# Substitutions in a minibinder against a chlamydial YopX domain protein

The target is a YopX protein domain-containing protein from Chlamydiia.

Target sequence: MNITHYTGYFHDGTLLKIDHRDNRIVFTLESAEVDPLEIGDKSILSQSNTLFGKLHLNEIKSIKVDPQPCKKMLCKTHDSGEILDLEVSSGKIFLLISWADYPPKPETNDVSSIEIEAEHIYWENMPSAKGYKFRR

Starting sequence of the 86-residue minibinder: LSEELLEFRREDREIMYQIFLAVIEGKRRGNPAAEYAEEILRPRIKEASKFLNKVVNGEIDREEAREYLRGLREFLEGLLEYLRSQ

Modelled complex:
């Protein structure tokens, strides 16, 4: 599956997890609900009609957050991360994320732009995944 | 996806980032313009995302895509200007 053909469905989707170890980053992402008739191959969709999976970035070259170079490990510290925009091209990704926190944390809203360059970027599609905490 | 389209989308992403920052600030101050701006922005971004999927899939010719993206740019710039004037 070539994720570059499907990044548009991730508007209003969710950033569920960031795993950043050594020179690798993995984002666990879920798209907004997709009309199966629009996508043609509904076997790539989860049981909730979403694109669900992991975006793998190997051999990180640079990370910019809120267009500033970032040298620390990325992590998801907020309760909620809504994807406002996702772009994937050869060697580069862009994520625009709306963050929110809820009680018992102090309630916050914020936005981050995240741009990453990496040697290898690929999508691991997981349409059969179940039991994630955001299912009813 | 052509380099021209990718660059155009990168520029739009910066404008969108600034709009959402302005929306957050406006909501914090109770400015109804911020809620209005977000209400019209989100459907437009969803529509644009669907259009761009068609472009990537080869369903839209280059000039039609360019005209659409010019209109989207004008919308984003106008919305940001509106928010900053409120």
């Amino acid at each position: 599956m070539n994720i570059t053909h499907y990044t548009g469905y991730f508007h209003d989707g969710t950033l569920l997890k960031i795993d950043h170890r050594d020179n690798r980053i993995v984002f666990t992402l879920e798209s907004a609900e997709v009309d199966p008739l629009e996508i043609g191959d509904k076997s790539i969709l989860s049981q909730s009609n979403t694109l669900f999976g992991k975006l793998h970035l190997n051999e990180i070259k640079s990370i910019k957050v809120d267009p500033q170079p970032c040298k620390k490990m990325l992590c998801k510290t907020h309760d909620s991360g809504e994807i406002l925009d996702l772009e994937v091209s050869s060697g580069k990704i862009f994520l625009l994320i709306s963050w929110a926190d809820y009680p018992p944390k102090p309630e916050t809203n914020d936005v981050s732009s995240i741009e990453i360059e990496a040697e290898h970027i690929y999508w691991e599609n997981m349409p059969s995944a179940k039991g994630y905490k955001f299912r009813r | 996806l052509s380099e021209e389209l990718l660059e155009f989308r990168r520029e739009d992403r910066e404008i969108m980032y600034q709009i959402f920052l302005a929306v957050i600030e406006g909501k914090r101050r109770g400015n109804p313009a911020a809620e209005y701006a977000e209400e019209i922005l989100r459907p437009r971004i969803k529509e644009a995302s669907k259009f761009l999927n068609k472009v990537v899939n080869g369903e839209i010719d280059r000039e039609e895509a360019r005209e659409y993206l010019r209109g989207l740019r004008e919308f984003l710039e106008g919305l940001l200007e509106y928010l900053r004037s409120q």

Binder helix 1 lies across target strands, where Leu84, Phe94, Leu96 and Val111 form a hydrophobic surface bordered by the acidic Asp66, Asp85 and Glu87. Binder helix 2 follows the target's helical stretch from His5 to Tyr9 and reaches its His11, Asp12 and Glu82.

All structures and binding outcomes here are computed predictions, not experimental measurements. Each round is compared with the parent sequence, the best design up to that point.

## Round 1: R13L, Y17M and V56S

Binder Arg13 rests against target Asp85, Glu87 and Phe94. Tyr17 hydrogen-bonds to target Asp66 and covers Pro67, Leu96, Val111 and Ser113, while Val56 touches target His5. The net prediction is essentially unchanged binding, and the parent sequence stays.

Leu13 exchanges target Glu87 for Leu96, Met17 keeps part of the tyrosine's footprint without its hydrogen bond, and Ser56 bonds to the backbone of target Thr4. Gains and losses may cancel.

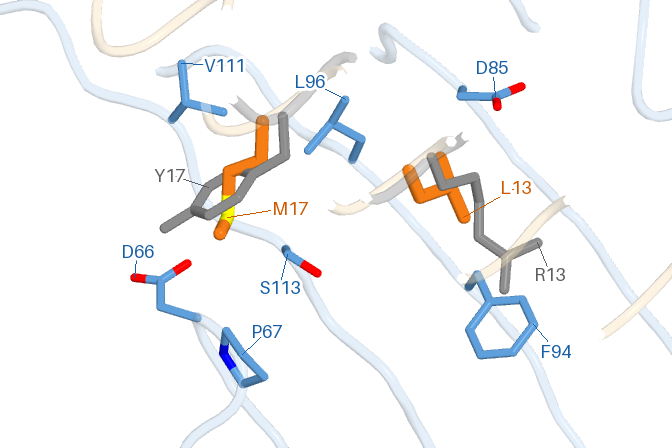
Y17M and R13L near target Asp66, Phe94 and Leu96, with old side chains gray, new ones orange and target residues blue. In every panel, a dashed line is a polar contact in that particular model; only those that persist from model to model count as bonds in the text.

## Round 2: L6F, L21F and S49D

Binder Leu6 has no stable contact, Leu21 touches target Val111, and Ser49 sits against target Gly8. With these substitutions applied, predicted binding is sharply reduced, and none is kept.

The variant cannot be placed reliably, so contacts offer no explanation. A carboxylate at position 49 may be unwelcome at this acidic site.

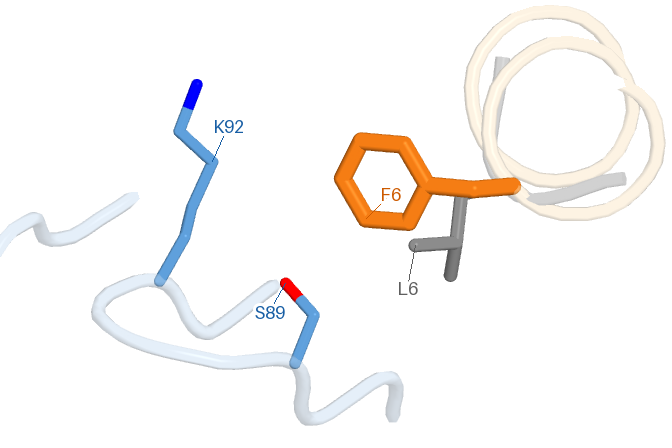
L6F, drawn on the parent's pose, with target Ser89 and Lys92.

## Round 3: R9V and F20Y

On helix 1, Arg9 forms a salt bridge with target Glu87, and Phe20 lies on target Leu84 and Val111. The prediction places this pair below the parent sequence, which is retained.

Val9 makes no lasting contact, whereas Tyr20 keeps both hydrophobic partners. The lost charge pair is the likelier cost, although a hydroxyl in nonpolar surroundings could contribute.

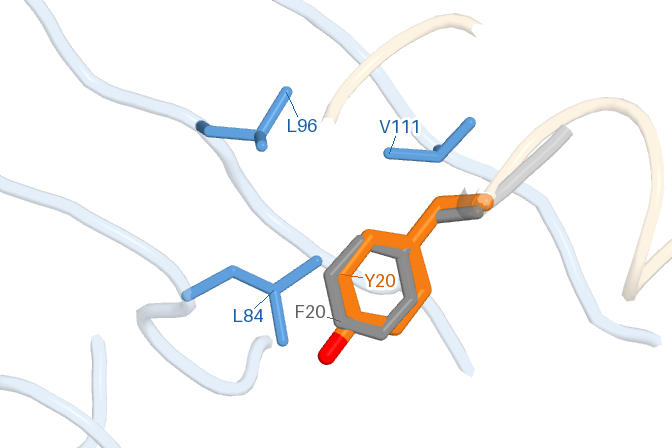
F20Y beside target Leu84, Leu96 and Val111.

## Round 4: M16D and F20I

Binder Met16 contacts target Asp85 and Leu96, one turn from Phe20 on target Leu84 and Val111. With both substitutions present, the binder's hold is expected to loosen, and they are dropped.

Ile20 keeps the same partners, but Asp16 brings a negative charge close to target Asp85. Binder Arg9 also loses its salt bridge, suggesting that repulsion unsettles helix 1.

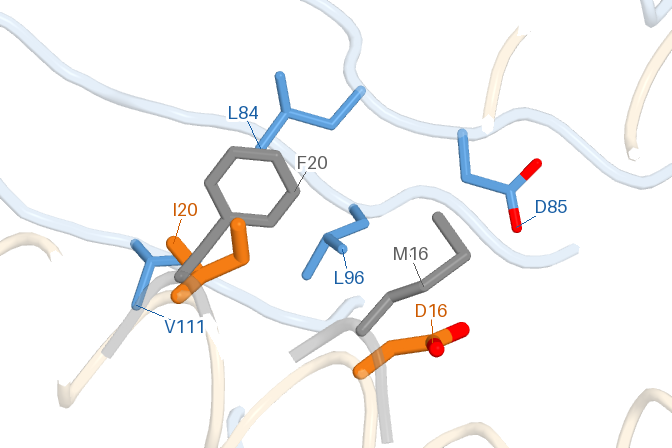
M16D and F20I with target Leu84, Asp85, Leu96 and Val111.

## Round 5: R9N, Y17R and F20W

Binder Arg9, Tyr17 and Phe20 supply, respectively, the salt bridge to target Glu87, the hydrogen bond to target Asp66 and cover for target Leu84 and Val111. The computed result is much poorer binding, so the parent sequence stands.

No dependable pose emerges. Removing a charge pair while putting charge and bulk over the hydrophobic surface may be more than helix 1 can accommodate.

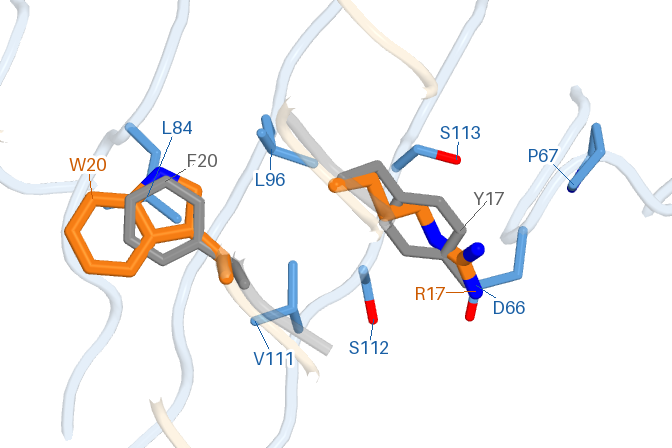
Y17R and F20W with target Asp66, Leu84, Leu96 and Val111.

## Round 6: I24H and N57S

Binder Ile24 leans on target Asp110 and Val111, and Asn57 hydrogen-bonds to target His5. With the pair applied, modelled binding is reduced, and neither is carried forward.

His24 bonds to the backbone of target Asn109 but leaves Val111, and Ser57 appears too short to hold target His5. The new bond apparently does not repay these losses.

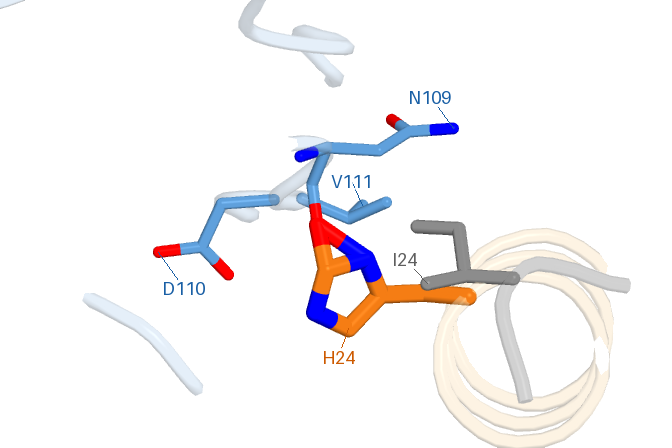
I24H beside target Asn109, Asp110 and Val111.

## Round 7: F20M and N53Q

Binder Phe20 covers target Leu84 and Val111, while Asn53 on helix 2 touches only target Tyr9. The prediction ranks the variant above the parent sequence, and both substitutions are carried forward.

Met20 preserves the hydrophobic contacts. Gln53, one methylene longer than asparagine, spreads across target His5, Tyr6, Gly8 and Tyr9 and hydrogen-bonds to the Gly8 backbone. That reach plausibly outweighs a lost salt bridge between binder Arg42 and target Asp12, though neither substitution is tested alone.

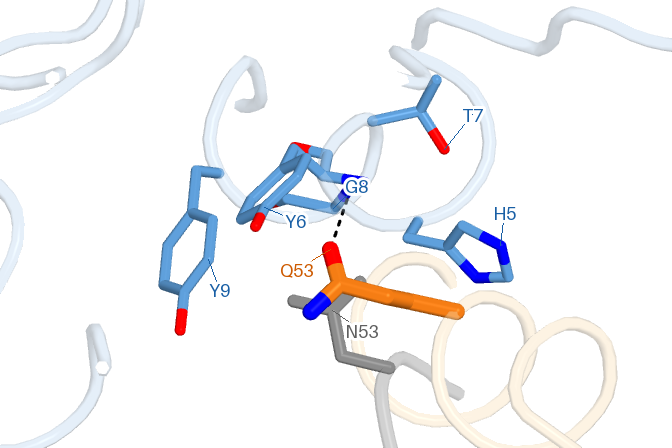
N53Q along target His5 to Tyr9.

## Round 8: L1F and R9L

The binder's terminal Leu1 has no regular partner, while Arg9 now pairs with both target Asp85 and Glu87. Once these substitutions are present, the hold is predicted to loosen greatly, and both are discarded.

Phe1 finds no partner either, and Leu9 only grazes target Glu87. As in round 3, a nonpolar side chain seems unable to replace arginine at this acidic patch.

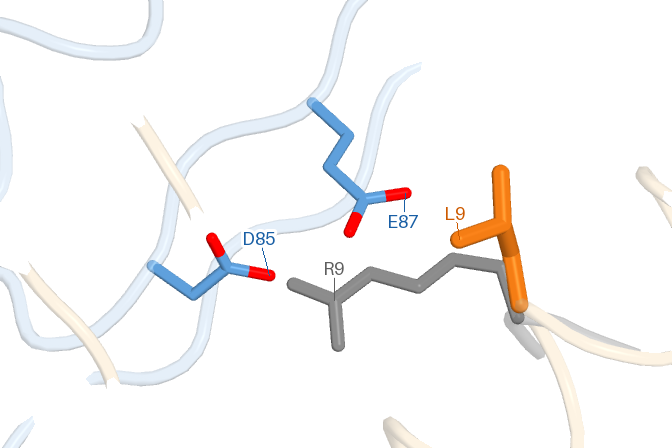
R9L opposite target Asp85 and Glu87.

## Round 9: L21W, S49A and N57D

Binder Leu21 touches target Val111, Ser49 lies on target Gly8 and now hydrogen-bonds to Asp85, and Asn57 bonds to target His5. Overall, predicted binding is poorer, and the parent sequence remains.

Trp21 adds contact with target Asp110 and Asp57 keeps its hydrogen bond, but Ala49 has no hydroxyl for target Asp85. Binder Arg9 also loses its bridge to target Glu87, so a less well satisfied acidic patch may be responsible.

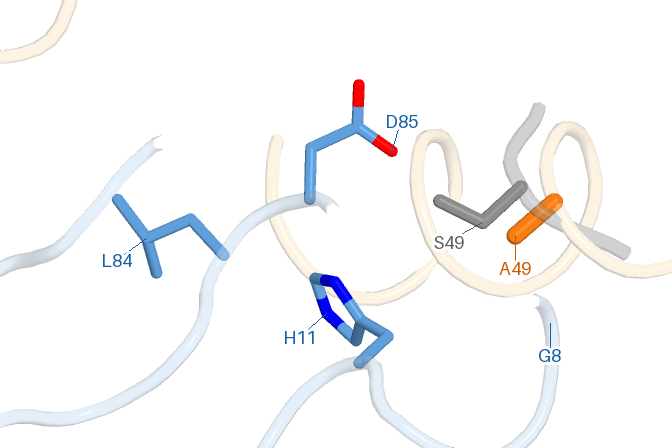
S49A among target Gly8, His11, Leu84 and Asp85.

## Round 10: Q53E and N57R

Binder Gln53 and Asn57 both contact target His5, with Gln53 extending to target Tyr6, Gly8 and Tyr9. With both amides replaced, binding is computed to weaken, and the pair is set aside.

Glu53 keeps the bond to target Gly8 but loses Tyr9, while Arg57 bonds to the backbone of target His5. The contacts change little, so the cost may lie in stripping water from charged groups.

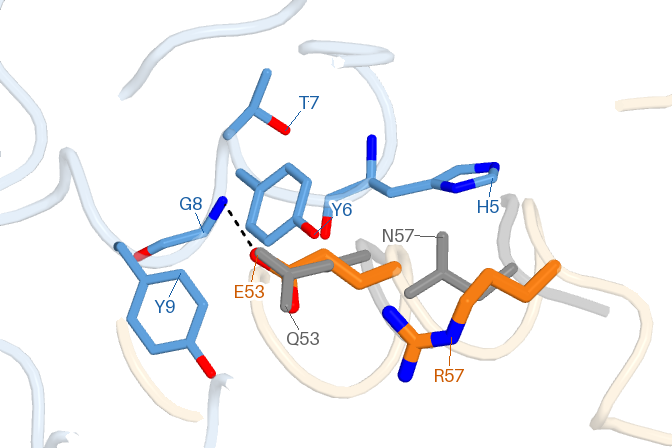
Q53E and N57R with target His5, Gly8 and Tyr9.

## Round 11: M16I and S49I

Binder Met16 now only brushes target Asp85 and Leu96, and Ser49 links target Gly8 and Asp85. Modelling places the variant below the parent sequence, which continues unchanged.

Ile16 settles on target Leu96, and Ile49 meets target Gly8 and His11 but cannot bond to Asp85. Binder Gln53 loses its bond to the target backbone, suggesting that bulk at position 49 disturbs the next helical turn.

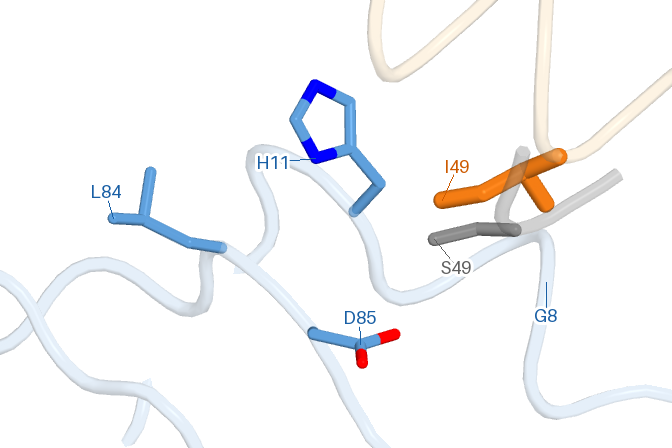
S49I among target Gly8, His11, Leu84 and Asp85.

## Round 12: Y17F and R42A

Binder Tyr17 hydrogen-bonds to target Asp66, while Arg42 has a salt bridge to target Glu82 and a backbone hydrogen bond with His11. Given both substitutions, the hold is expected to slacken severely, and neither is retained.

The complex has no trustworthy pose. Each helix loses a polar anchor, and since round 1 tolerates losing the tyrosine's bond, the missing arginine or the combined loss is the likelier cause.

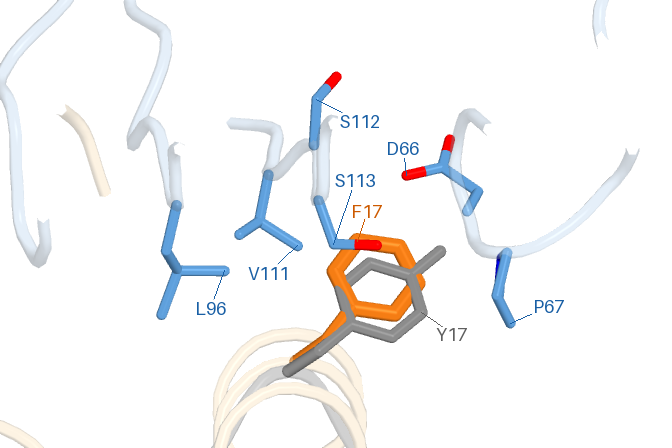
Y17F, drawn on the parent's pose, with target Asp66, Leu96 and Val111.

## Round 13: R13L, I45V and K46Q

Binder Arg13 now bridges to target Glu87 and rests on Phe94, while Ile45 and Lys46 lie against target His11. The predicted outcome is far poorer binding, leaving the parent sequence in place.

Leu13 stays in contact but forms no salt bridge, and Val45 and Gln46 largely let go of target His11. Because R13L is tolerated in round 1, the helix 2 changes are suspect, although Arg13 may matter more in this parent.

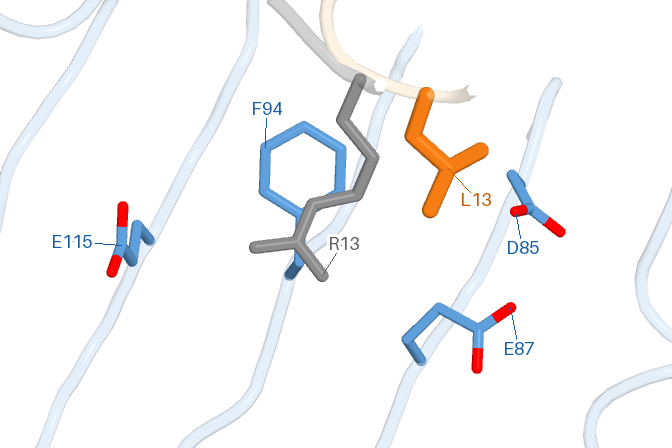
R13L near target Asp85, Glu87, Phe94 and Glu115.

## Round 14: I24M and R42Y

Binder Ile24 spans target Asn109 to Val111, and Arg42 engages target His11 and Glu82. With these substitutions made, predicted binding declines, and both are dropped.

Met24 keeps the same neighbors. Tyr42 lies on target Leu84 but gives up both polar interactions, which again points to a need for arginine here.

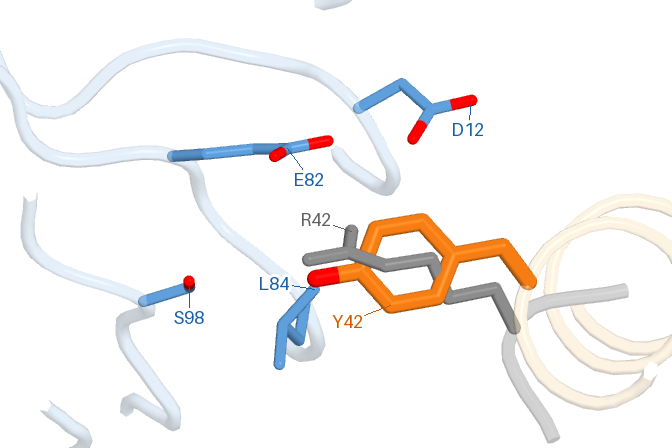
R42Y with target Asp12, Glu82, Leu84 and Ser98.

## Round 15: L6Q and I24V

Binder Leu6 skims target Glu87, and Ile24 contacts target Asn109, Asp110 and Val111. The computation puts this variant above the parent sequence, which it replaces.

Gln6 has no persistent contact, and Val24 retains target Asp110 and Val111. Binder Tyr17 trades target Val111 for Pro67. These contacts do not explain the gain, though a polar residue may suit position 6 and a smaller one may seat position 24 better.

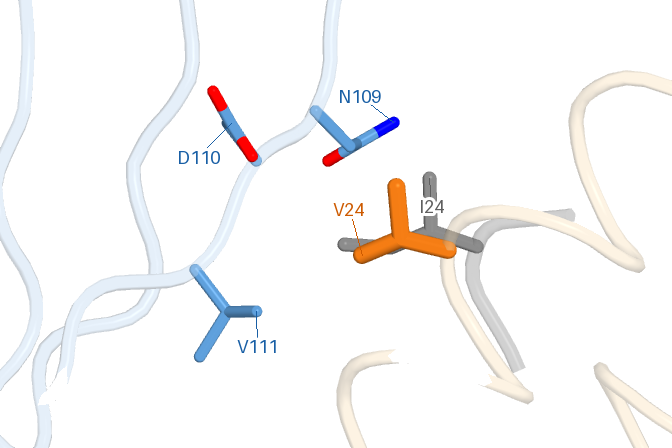
I24V beside target Asn109, Asp110 and Val111.

## Round 16: E14L, L52I and E67A

Binder Glu14 lightly touches target Pro67, while Leu52 on helix 2 and Glu67 on helix 3 have no stable target contact. With all three substitutions present, the hold is predicted to tighten, and the variant becomes the parent sequence.

The new side chains make marginal contact at most. However, binder Arg10 gains a salt bridge to target Glu115, despite nearing target Lys64, and binder Tyr17 regains target Val111. The benefit may be indirect, or may reflect less negative charge facing an acidic site.

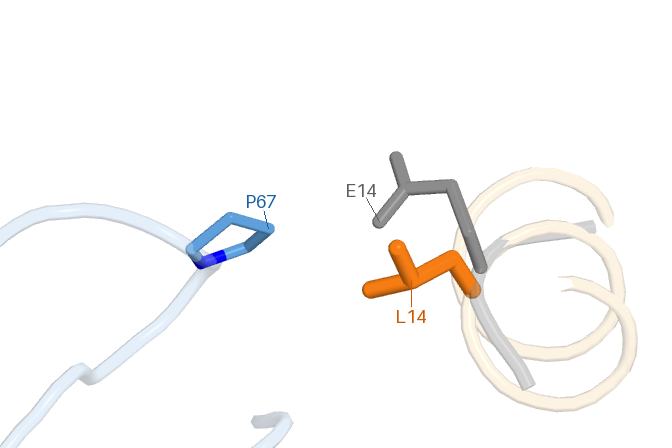
E14L next to target Pro67.

## Round 17: R9K, K46N and Q53I

Binder Arg9 pairs with target Asp85 and Glu87, Lys46 rests on target His11, and Gln53 bonds to the target's Gly8 backbone. The modelled result is much poorer binding, and the set is rejected.

The pose shifts. Lys9 bridges only to target Glu87, Asn46 stays on target His11, and Ile53 lacks the hydrogen bond. Binder Arg10 and Arg13 also lose their salt bridges. Positive charge alone may not suffice at position 9, though the three effects cannot be separated.

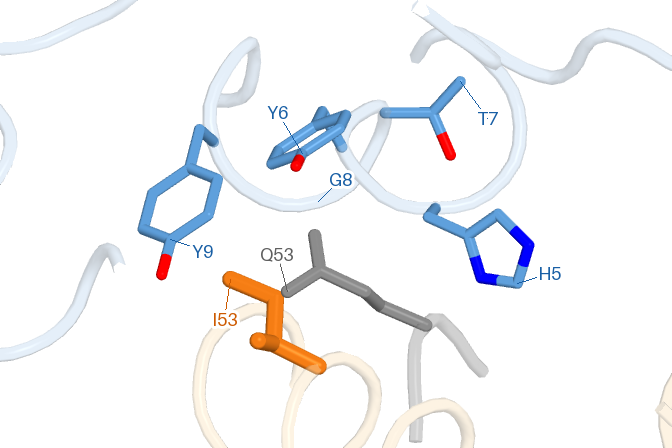
Q53I along target His5 to Tyr9.

## Round 18: M16K and Q18L

Binder Met16 makes glancing contact with target Asp85 and Leu96, and Gln18 has no consistent partner. With both substitutions applied, expected binding falls steeply, and the parent sequence is kept.

Lys16 forms a salt bridge with target Asp85, but binder Arg9 loses both of its own, and binder Asp12 comes close to target Asp85 and Glu87. The lysine probably competes with an existing charge network.

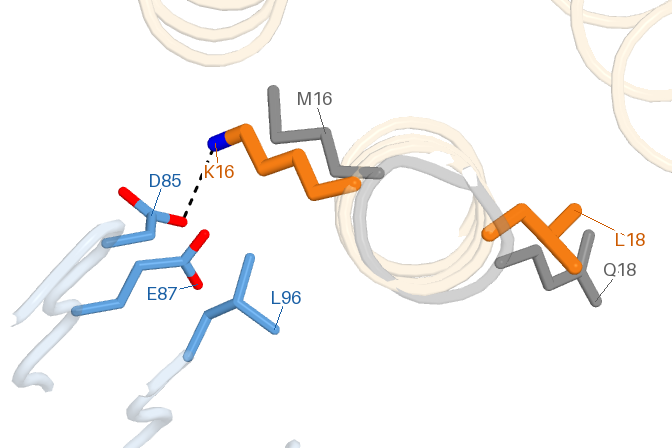
M16K and Q18L with target Asp85, Glu87 and Leu96.

## The final design and what the target favors

The best design comes from round 16 and carries L6Q, E14L, F20M, I24V, L52I, N53Q and E67A. It is predicted to bind far better than the starting design, with a confidently modelled interface.

Final sequence: LSEELQEFRREDRLIMYQIMLAVVEGKRRGNPAAEYAEEILRPRIKEASKFIQKVVNGEIDREEARAYLRGLREFLEGLLEYLRSQ

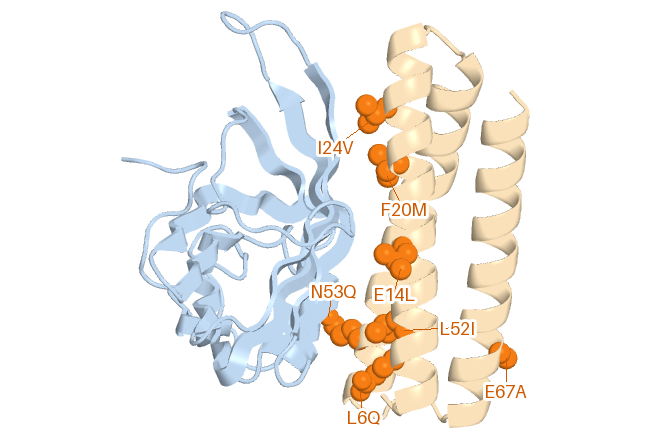
The final complex, with the target pale blue, the binder pale orange and side chains that differ from the start as orange spheres.

Because substitutions always come in groups, preferences at single positions are inferences. The predictions favor arginines facing the target's acids: binder Arg9 at Asp85 and Glu87, Arg13 at Glu87, Arg10 at Glu115 and Arg42 at Glu82. Every variant replacing Arg9 or Arg42 ranks lower. Over the hydrophobic strands they favor binder Tyr17 with moderately sized nonpolar residues, namely Met16, Met20, Leu21 and Val24. On helix 2 they favor Ile45 and Lys46 against target His11, a small hydrogen-bonding serine at 49, and the neutral amides Gln53 and Asn57 along the target helix.

The predictions argue against either charge at binder position 16, larger aromatics at 20 and 21, bulk or negative charge at 49, and charged residues at 53 and 57. A new contact appears to be a poor trade when it displaces these salt bridges and hydrogen bonds.